The binder covered a patch of strands and loops, bordered by a helix, on the surface of an Arcadin 1 domain-containing protein. It was a 78-residue minibinder that laid two helices across this patch.

Target sequence: MTDDRLVRPLSLTLKGPGKAEETSLLKPKKERIVDLTLPCIEITIQIERRIQRTVIRGGEGDDLLDEGSESAVYNVTSSASVSEYQSMMELFRGGQPHILDPFDGRDVKVAFKSIEYSASNGALKMVLIEDVD

Starting binder: SDLRARYRRILADMYRSILRDYMMYLFWLRRARSPEQRREVFEWYIELGGKAAARYMQELEEFLEEARRQGLLPRRSQ

This is the structural model for those sequences.
């Protein structure tokens, strides 16, 4: 049988409140909910711990202080239609975007660090950072 | 009103999304190494299509609501 180390197809689901319609000032709580799933070419995640190293007086090696885990960083390469890009901009402006982590299934609040979109071919690159309360 | 243009934009975007999904399907299909992996890519592609359909149905519903608000479509009656 073939090697079962499947390179699985990748998706990223993004959710959150969208923009309230400006002409509808009487319903500020009736916000649009954005729910967008993008097929992706690549998703990478970087997770690091903050480790402070202190030299041990008179010896070799370091004394380590683990200051906890840094926020996860998601690097995403995908393709999006114009409508999908506009939905992402609603999430960006709506203030509380979430993703479904494609590797472990967690619902993760994120901030958009950067978005690069090419209207000519729909190419999309973005960097998302886990937003820990 | 620009409703005709909005409708054409929704349809054009839907067809572009269908093509994008198919190109993504082909991309991942080329990476598959076994019949099992090919089935997983196909099921993933079908799931994408379902989510896209739901999304464009929502956009069409919003379009119809706007058209009714502008008085260009009758209200749905019982």
């Amino acid at each position: 049988m073939t090697d079962d180390r499947l390179v699985r197809p990748l998706s990223l689901t993004l959710k959150g409140p969208g923009k309230a319609e400006e002409t509808s000032l009487l319903k500020p709580k009736k916000e649009r909910i954005v729910d967008l799933t993008l097929p992706c070419i690549e998703i990478t995640i970087q997770i690091e711990r903050r480790i402070q190293r202190t030299v041990i007086r008179g010896g070799e090696g370091d004394d380590l202080l683990d200051e906890g885990s840094e926020s996860a960083v998601y690097n995403v390469t995908s393709s999006a239609s114009v409508s999908e890009y506009q939905s992402m901009m609603e999430l960006f402006r709506g203030g509380q975007p979430h993703i479904l982590d494609p590797f472990d299934g967690r619902d993760v609040k994120v901030a958009f660090k950067s978005i690069e979109y090419s209207a000519s071919n729909g190419a999309l690159k973005m960097v998302l950072i886990e937003d820990v309360d | 009103s620009d409703l005709r243009a909005r409708y054409r934009r929704i349809l054009a975007d839907m067809y572009r999304s269908i093509l994008r999904d198919y190109m993504m399907y082909l991309f991942w299909l080329r990476r598959a190494r076994s019949p099992e992996q090919r089935r997983e890519v196909f099921e993933w592609y079908i799931e994408l299509g379902g989510k896209a359909a739901a999304r464009y149905m929502q956009e069409l519903e919003e379009f119809l609501e706007e058209a009714r608000r502008q008085g260009l479509l009758p209200r749905r009656s019982q």

All structures and outcomes were computed from predictions of the binding interface rather than measured. Each mutant carried two swaps in the binder and was compared with the reference, the best design up to that point, initially the starting binder.

## Mutant 1: L48G, Y56S

Following L48G and Y56S, the target was predicted to be bound far worse than by the reference. On helix 2, L48 had rested against target P39, while Y56 had grazed target S81 and S83. No reliable pose emerged. Both swaps removed bulk, and glycine may also have weakened the helix.

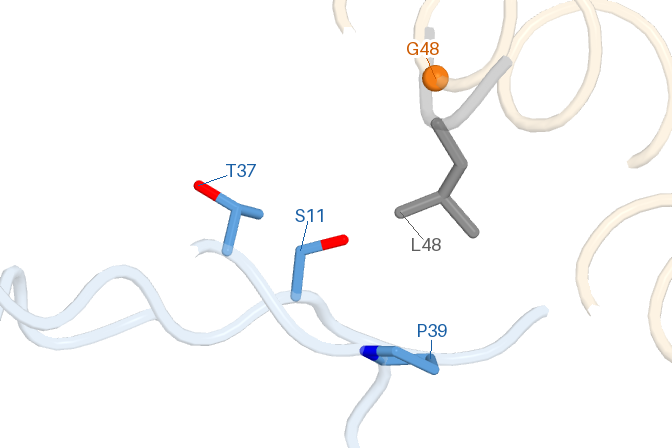
L48G beside target S11, T37 and P39, with the old side chain in gray, the new in orange and target residues in blue. The close-ups each come from a single predicted structure, whose polar contacts are dashed; only those that persist from model to model count as bonds in the text.

## Mutant 2: W44K, E62P

Predicted affinity with W44K and E62P declined steeply from the reference. On helix 2, W44 had covered target P9, L10 and P39 and hydrogen-bonded to target S11. The mutant could not be placed with confidence. Lysine probably suited this largely nonpolar patch poorly, though proline could also have distorted helix 2.

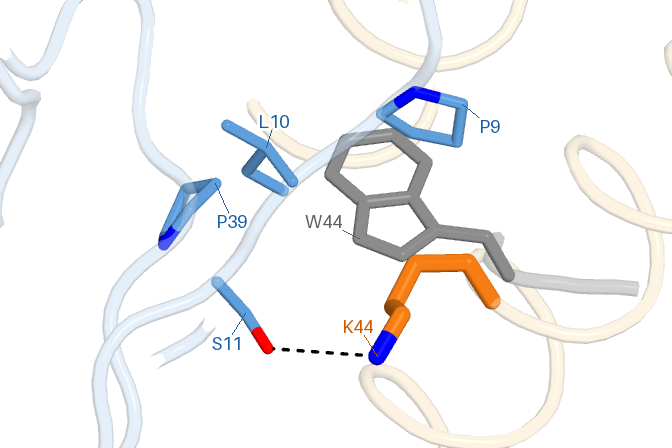
W44K with target P9, L10, S11 and P39.

## Mutant 3: R20Y, E36K

The R20Y, E36K mutant was predicted to be a severely impaired binder. On helix 1, R20 had lain against target P39 and S79, hydrogen-bonded to the latter's backbone and formed a salt bridge with target E84. Binder E36 had made no stable contact. The new pose was uncertain, but tyrosine's lack of positive charge offered a plausible explanation.

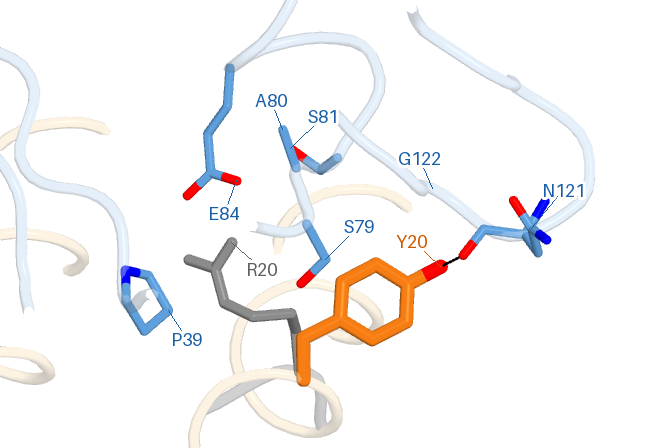
R20Y with target P39, S79 and E84.

## Mutant 4: R55L, L72V

R55L with L72V gave essentially no change in computed affinity. On helix 2, R55 had leaned on target E84, whereas leucine only brushed target E84 and S87. Binder loop position 72 stayed out of contact. Binder S17 gained a hydrogen bond to target E84, perhaps offsetting those that binder D13 lost to target S81 and V82. Neither swap was kept.

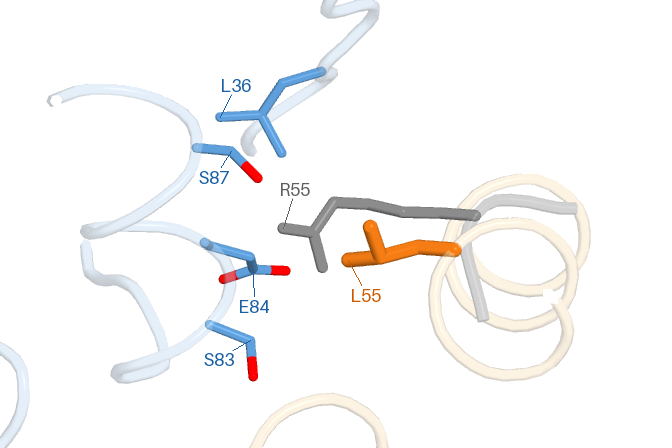
R55L with target L36, S83, E84 and S87.

## Mutant 5: S34M, E62D

After S34M and E62D, the target was expected to be bound about as well as by the reference. Neither position, in the connecting loop and helix 2 respectively, engaged the target consistently before or after, which probably explained the tolerance. The starting binder remained the reference.

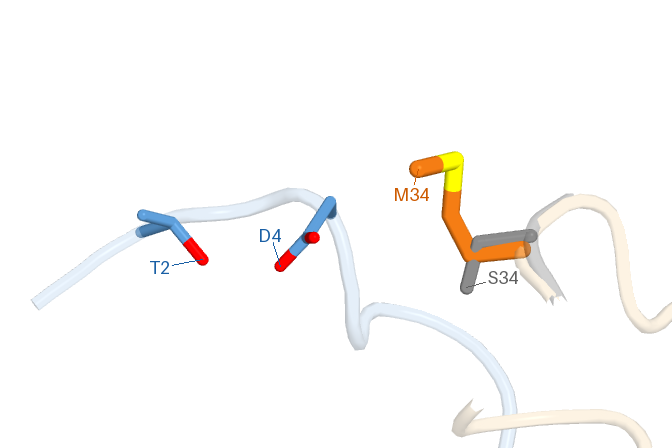
S34M with target T2 and D4.

## Mutant 6: R20P, E40D

Modelled affinity with R20P and E40D fell far below the reference, and no dependable pose was found. Proline could not reproduce the salt bridge from binder R20 to target E84 or its hydrogen bond to target S79, and may have kinked helix 1. On helix 2, E40 had only skimmed target P9.

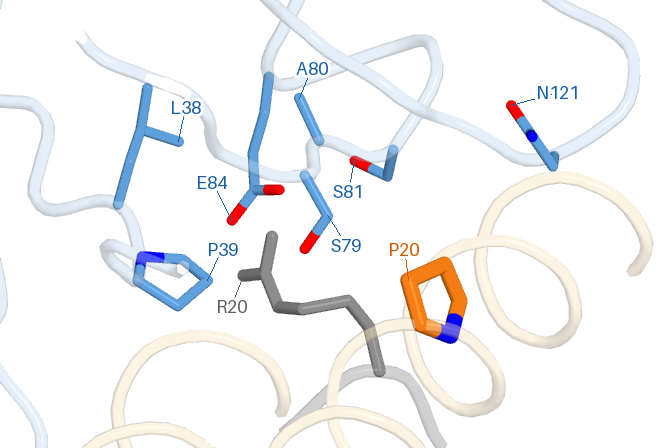
R20P with target P39, S79 and E84.

## Mutant 7: R16W, E62D

The R16W, E62D mutant was predicted to be an improved binder. On helix 1, R16 had scarcely reached target V82, whereas tryptophan spread over target S79, A80, S81 and G122. Its broad ring may have outweighed the hydrogen bonds lost from binder D13 to target S81 and V82, and from binder W44 to target S11. E62D made no steady contact and had appeared in neutral mutant 5, although neither swap was tested alone. Both entered the reference.

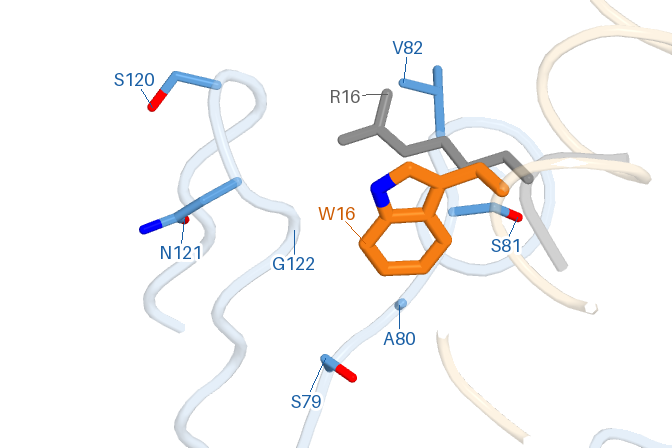
R16W with target S79, A80, S81, V82 and G122.

## Mutant 8: Y15A, Q37N

Y15A with Q37N left computed affinity about unchanged. Position 15 on helix 1 had no lasting contact with either side chain, and on helix 2 asparagine met target V7 as glutamine had. The shorter amide apparently served equally well, but neither swap was retained.

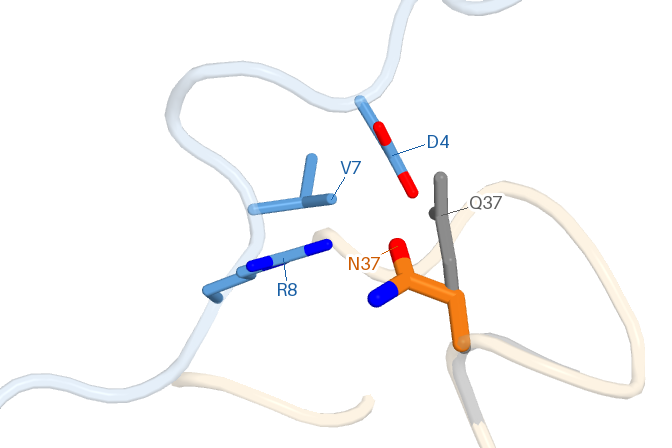
Q37N with target D4, V7 and R8.

## Mutant 9: R20W, W44F

Following R20W and W44F, predicted binding was far weaker than for the reference, with no trustworthy pose. Tryptophan lacked the charge that had paired binder R20 with target E84, and phenylalanine offered a smaller ring to target P9, L10 and P39. Either change could have caused the loss.

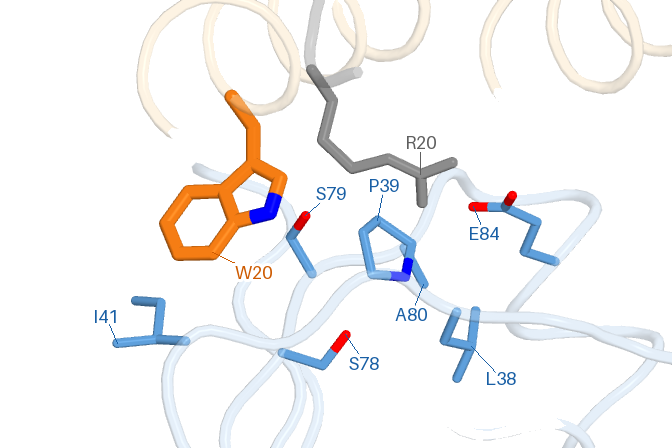
R20W with target P39, I41, S79 and E84.

## Mutant 10: W16Y, W28D

Expected affinity with W16Y and W28D dropped sharply from the reference. On helix 1, W28 had pressed against target R8, P9 and L10 and hydrogen-bonded to the backbone of target C40. The mutant's placement was unresolved. Aspartate probably fitted that site badly, being small and charged, while tyrosine may have covered less of target S79 to S81 than binder W16 had.

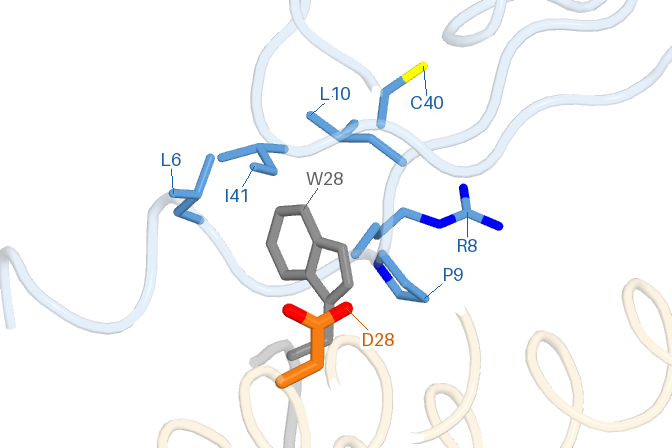
W28D, laid onto the earlier design's pose, with target R8, P9, L10 and C40.

## Mutant 11: M24F, A54R

The M24F, A54R mutant was modelled as a stronger binder. On helix 1, phenylalanine kept methionine's contacts with target P39, C40 and I41 and extended to target S78 and S79. Binder W44 also settled against target S11, while binder Y56 lost a hydrogen bond to target S81. Position 54 on helix 2 stayed off the interface. A rigid ring may have filled the site better, but the swaps were not separated. Both were carried forward.

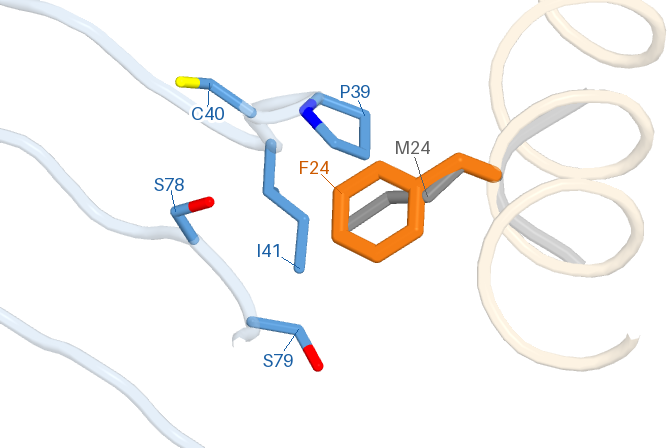
M24F with target P39, C40, I41, S78 and S79.

## Mutant 12: S17T, Q37N

S17T with Q37N produced no appreciable change in predicted affinity. On helix 1, threonine grazed target S81 and E84 just as serine had. Binder N37 turned a faint contact with target V7 into a backbone hydrogen bond, without evident benefit. The reference stood.

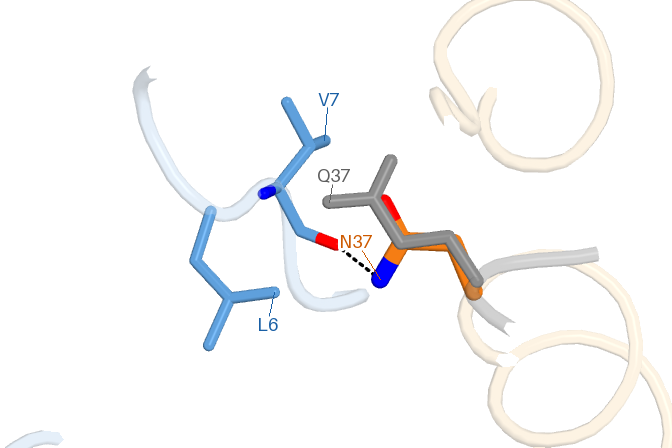
Q37N with target L6 and V7.

## Mutant 13: W28F, Q37F

After W28F and Q37F, the target was predicted to be bound worse than by the reference. Binder F28 still met target P9 and L10, but gave up target V7, R8 and I41 and the hydrogen bond to target C40. Binder F37 reached target L6, and binder E40 gained a salt bridge with target R8. These additions apparently did not compensate for losing tryptophan's larger ring and NH donor.

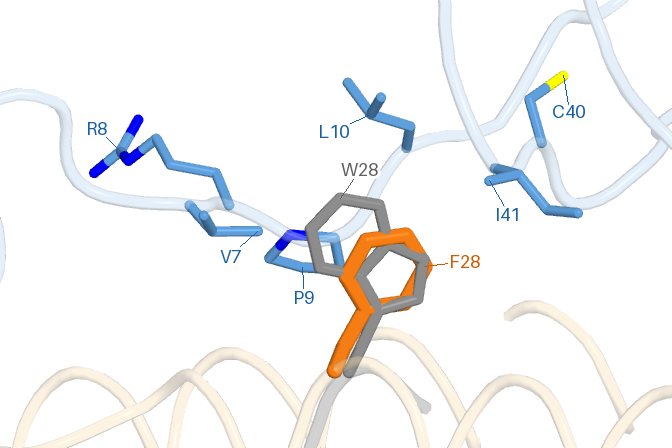
W28F with target V7, R8, P9, L10, C40 and I41.

## Mutant 14: D21L, Q37N

Computed affinity with D21L and Q37N declined from the reference. On helix 1, leucine touched target P39 more fully than aspartate had, while binder N37 only brushed target D4 and V7. Binder D13 and S17 gained hydrogen bonds, but binder W16 lost contact with target S79 and A80. Since Q37N had been tolerated in mutants 8 and 12, one possible explanation was that leucine shifted helix 1 unfavorably.

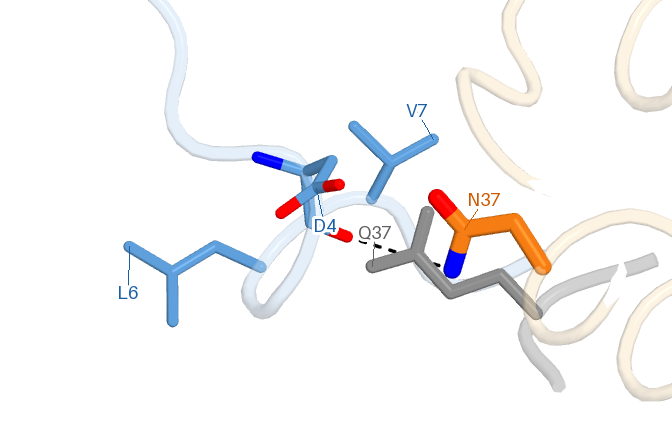
Q37N with target D4, L6 and V7.

## Mutant 15: S17T, R55L

The S17T, R55L mutant was predicted to be a better binder. Binder T17 remained at the fringe of target S81 and E84, and binder L55 stayed against target E84 without arginine's salt bridge. Binder L48 gained contact with target T37, and binder Y56 met target S83 and hydrogen-bonded to target S81, although binder F24 and W44 lost some packing.

Helix 2 may have settled more favorably. Each swap had earlier appeared in a neutral mutant, so the gain may have depended on their pairing or on the intervening changes. Both joined the reference.

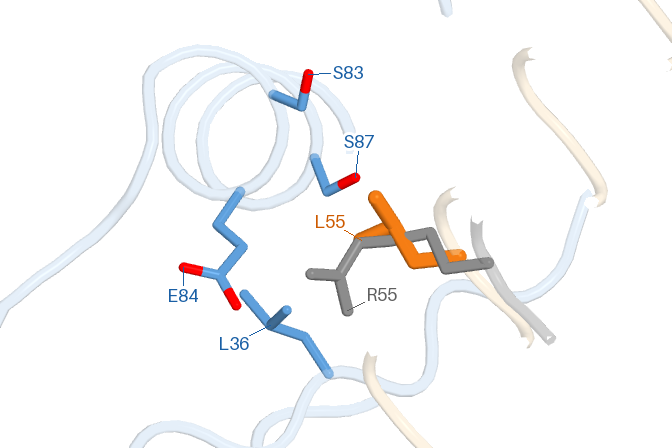
R55L with target L36, S83, E84 and S87.

## Mutant 16: Q37E, W44N

Q37E with W44N brought a large loss in predicted affinity, and no credible pose. Binder Q37 had rested on target V7, while binder W44 had covered target P9, S11 and P39 and hydrogen-bonded to that serine. Asparagine was probably too small and polar to span this surface, though the new charge at position 37 may have contributed.

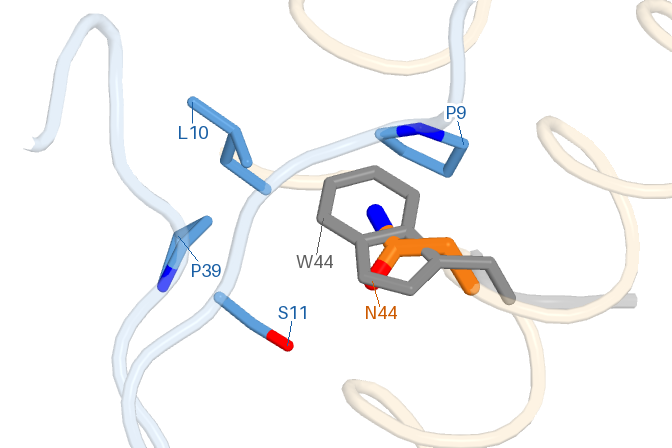
W44N, laid onto the earlier design's pose, with target P9, L10, S11 and P39.

## The resulting design

Mutant 15 was the best design overall and was predicted to bind far better than the starting binder. It carried R16W, S17T, M24F, A54R, R55L and E62D.

Final binder: SDLRARYRRILADMYWTILRDYMFYLFWLRRARSPEQRREVFEWYIELGGKAARLYMQELEDFLEEARRQGLLPRRSQ

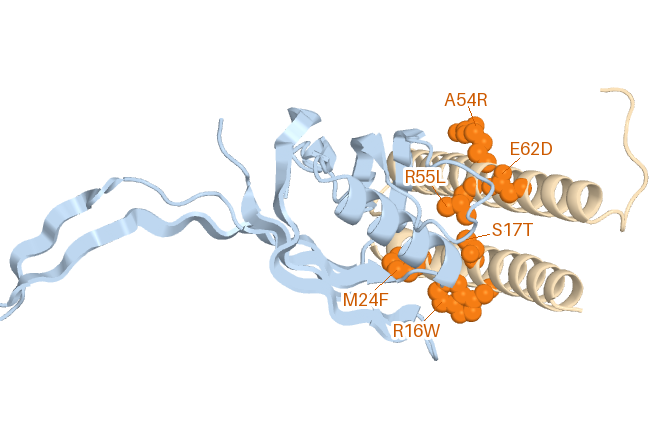
The whole final complex, with the target in pale blue, the binder in pale orange and side chains that differ from the start as orange spheres.

The predictions favored large aromatic side chains on the binder: tryptophan at 16 over target A80, S81 and G122, phenylalanine at 24 against target P39 to I41, and tryptophans at 28 and 44 around target P9, where they also hydrogen-bonded to target C40 and S11 respectively. Amid these rings they favored arginine at binder position 20, which combined packing, a hydrogen bond to the backbone of target S79 and a salt bridge with target E84.

Around this core, the favored design placed binder L48 against target T37 and P39, and offered hydrogen bonds from binder D13, Y56 and E59 to the target's S81 and S83 region. Binder T17 and L55 were favored as a pair, while positions 15, 34, 62 and 72 tolerated the non-proline swaps tried.

Because swaps came in pairs, individual preferences remained inferences. The predictions argued against replacing binder R20, shrinking binder W28 or W44, putting leucine at position 21, or introducing proline or glycine into the helices.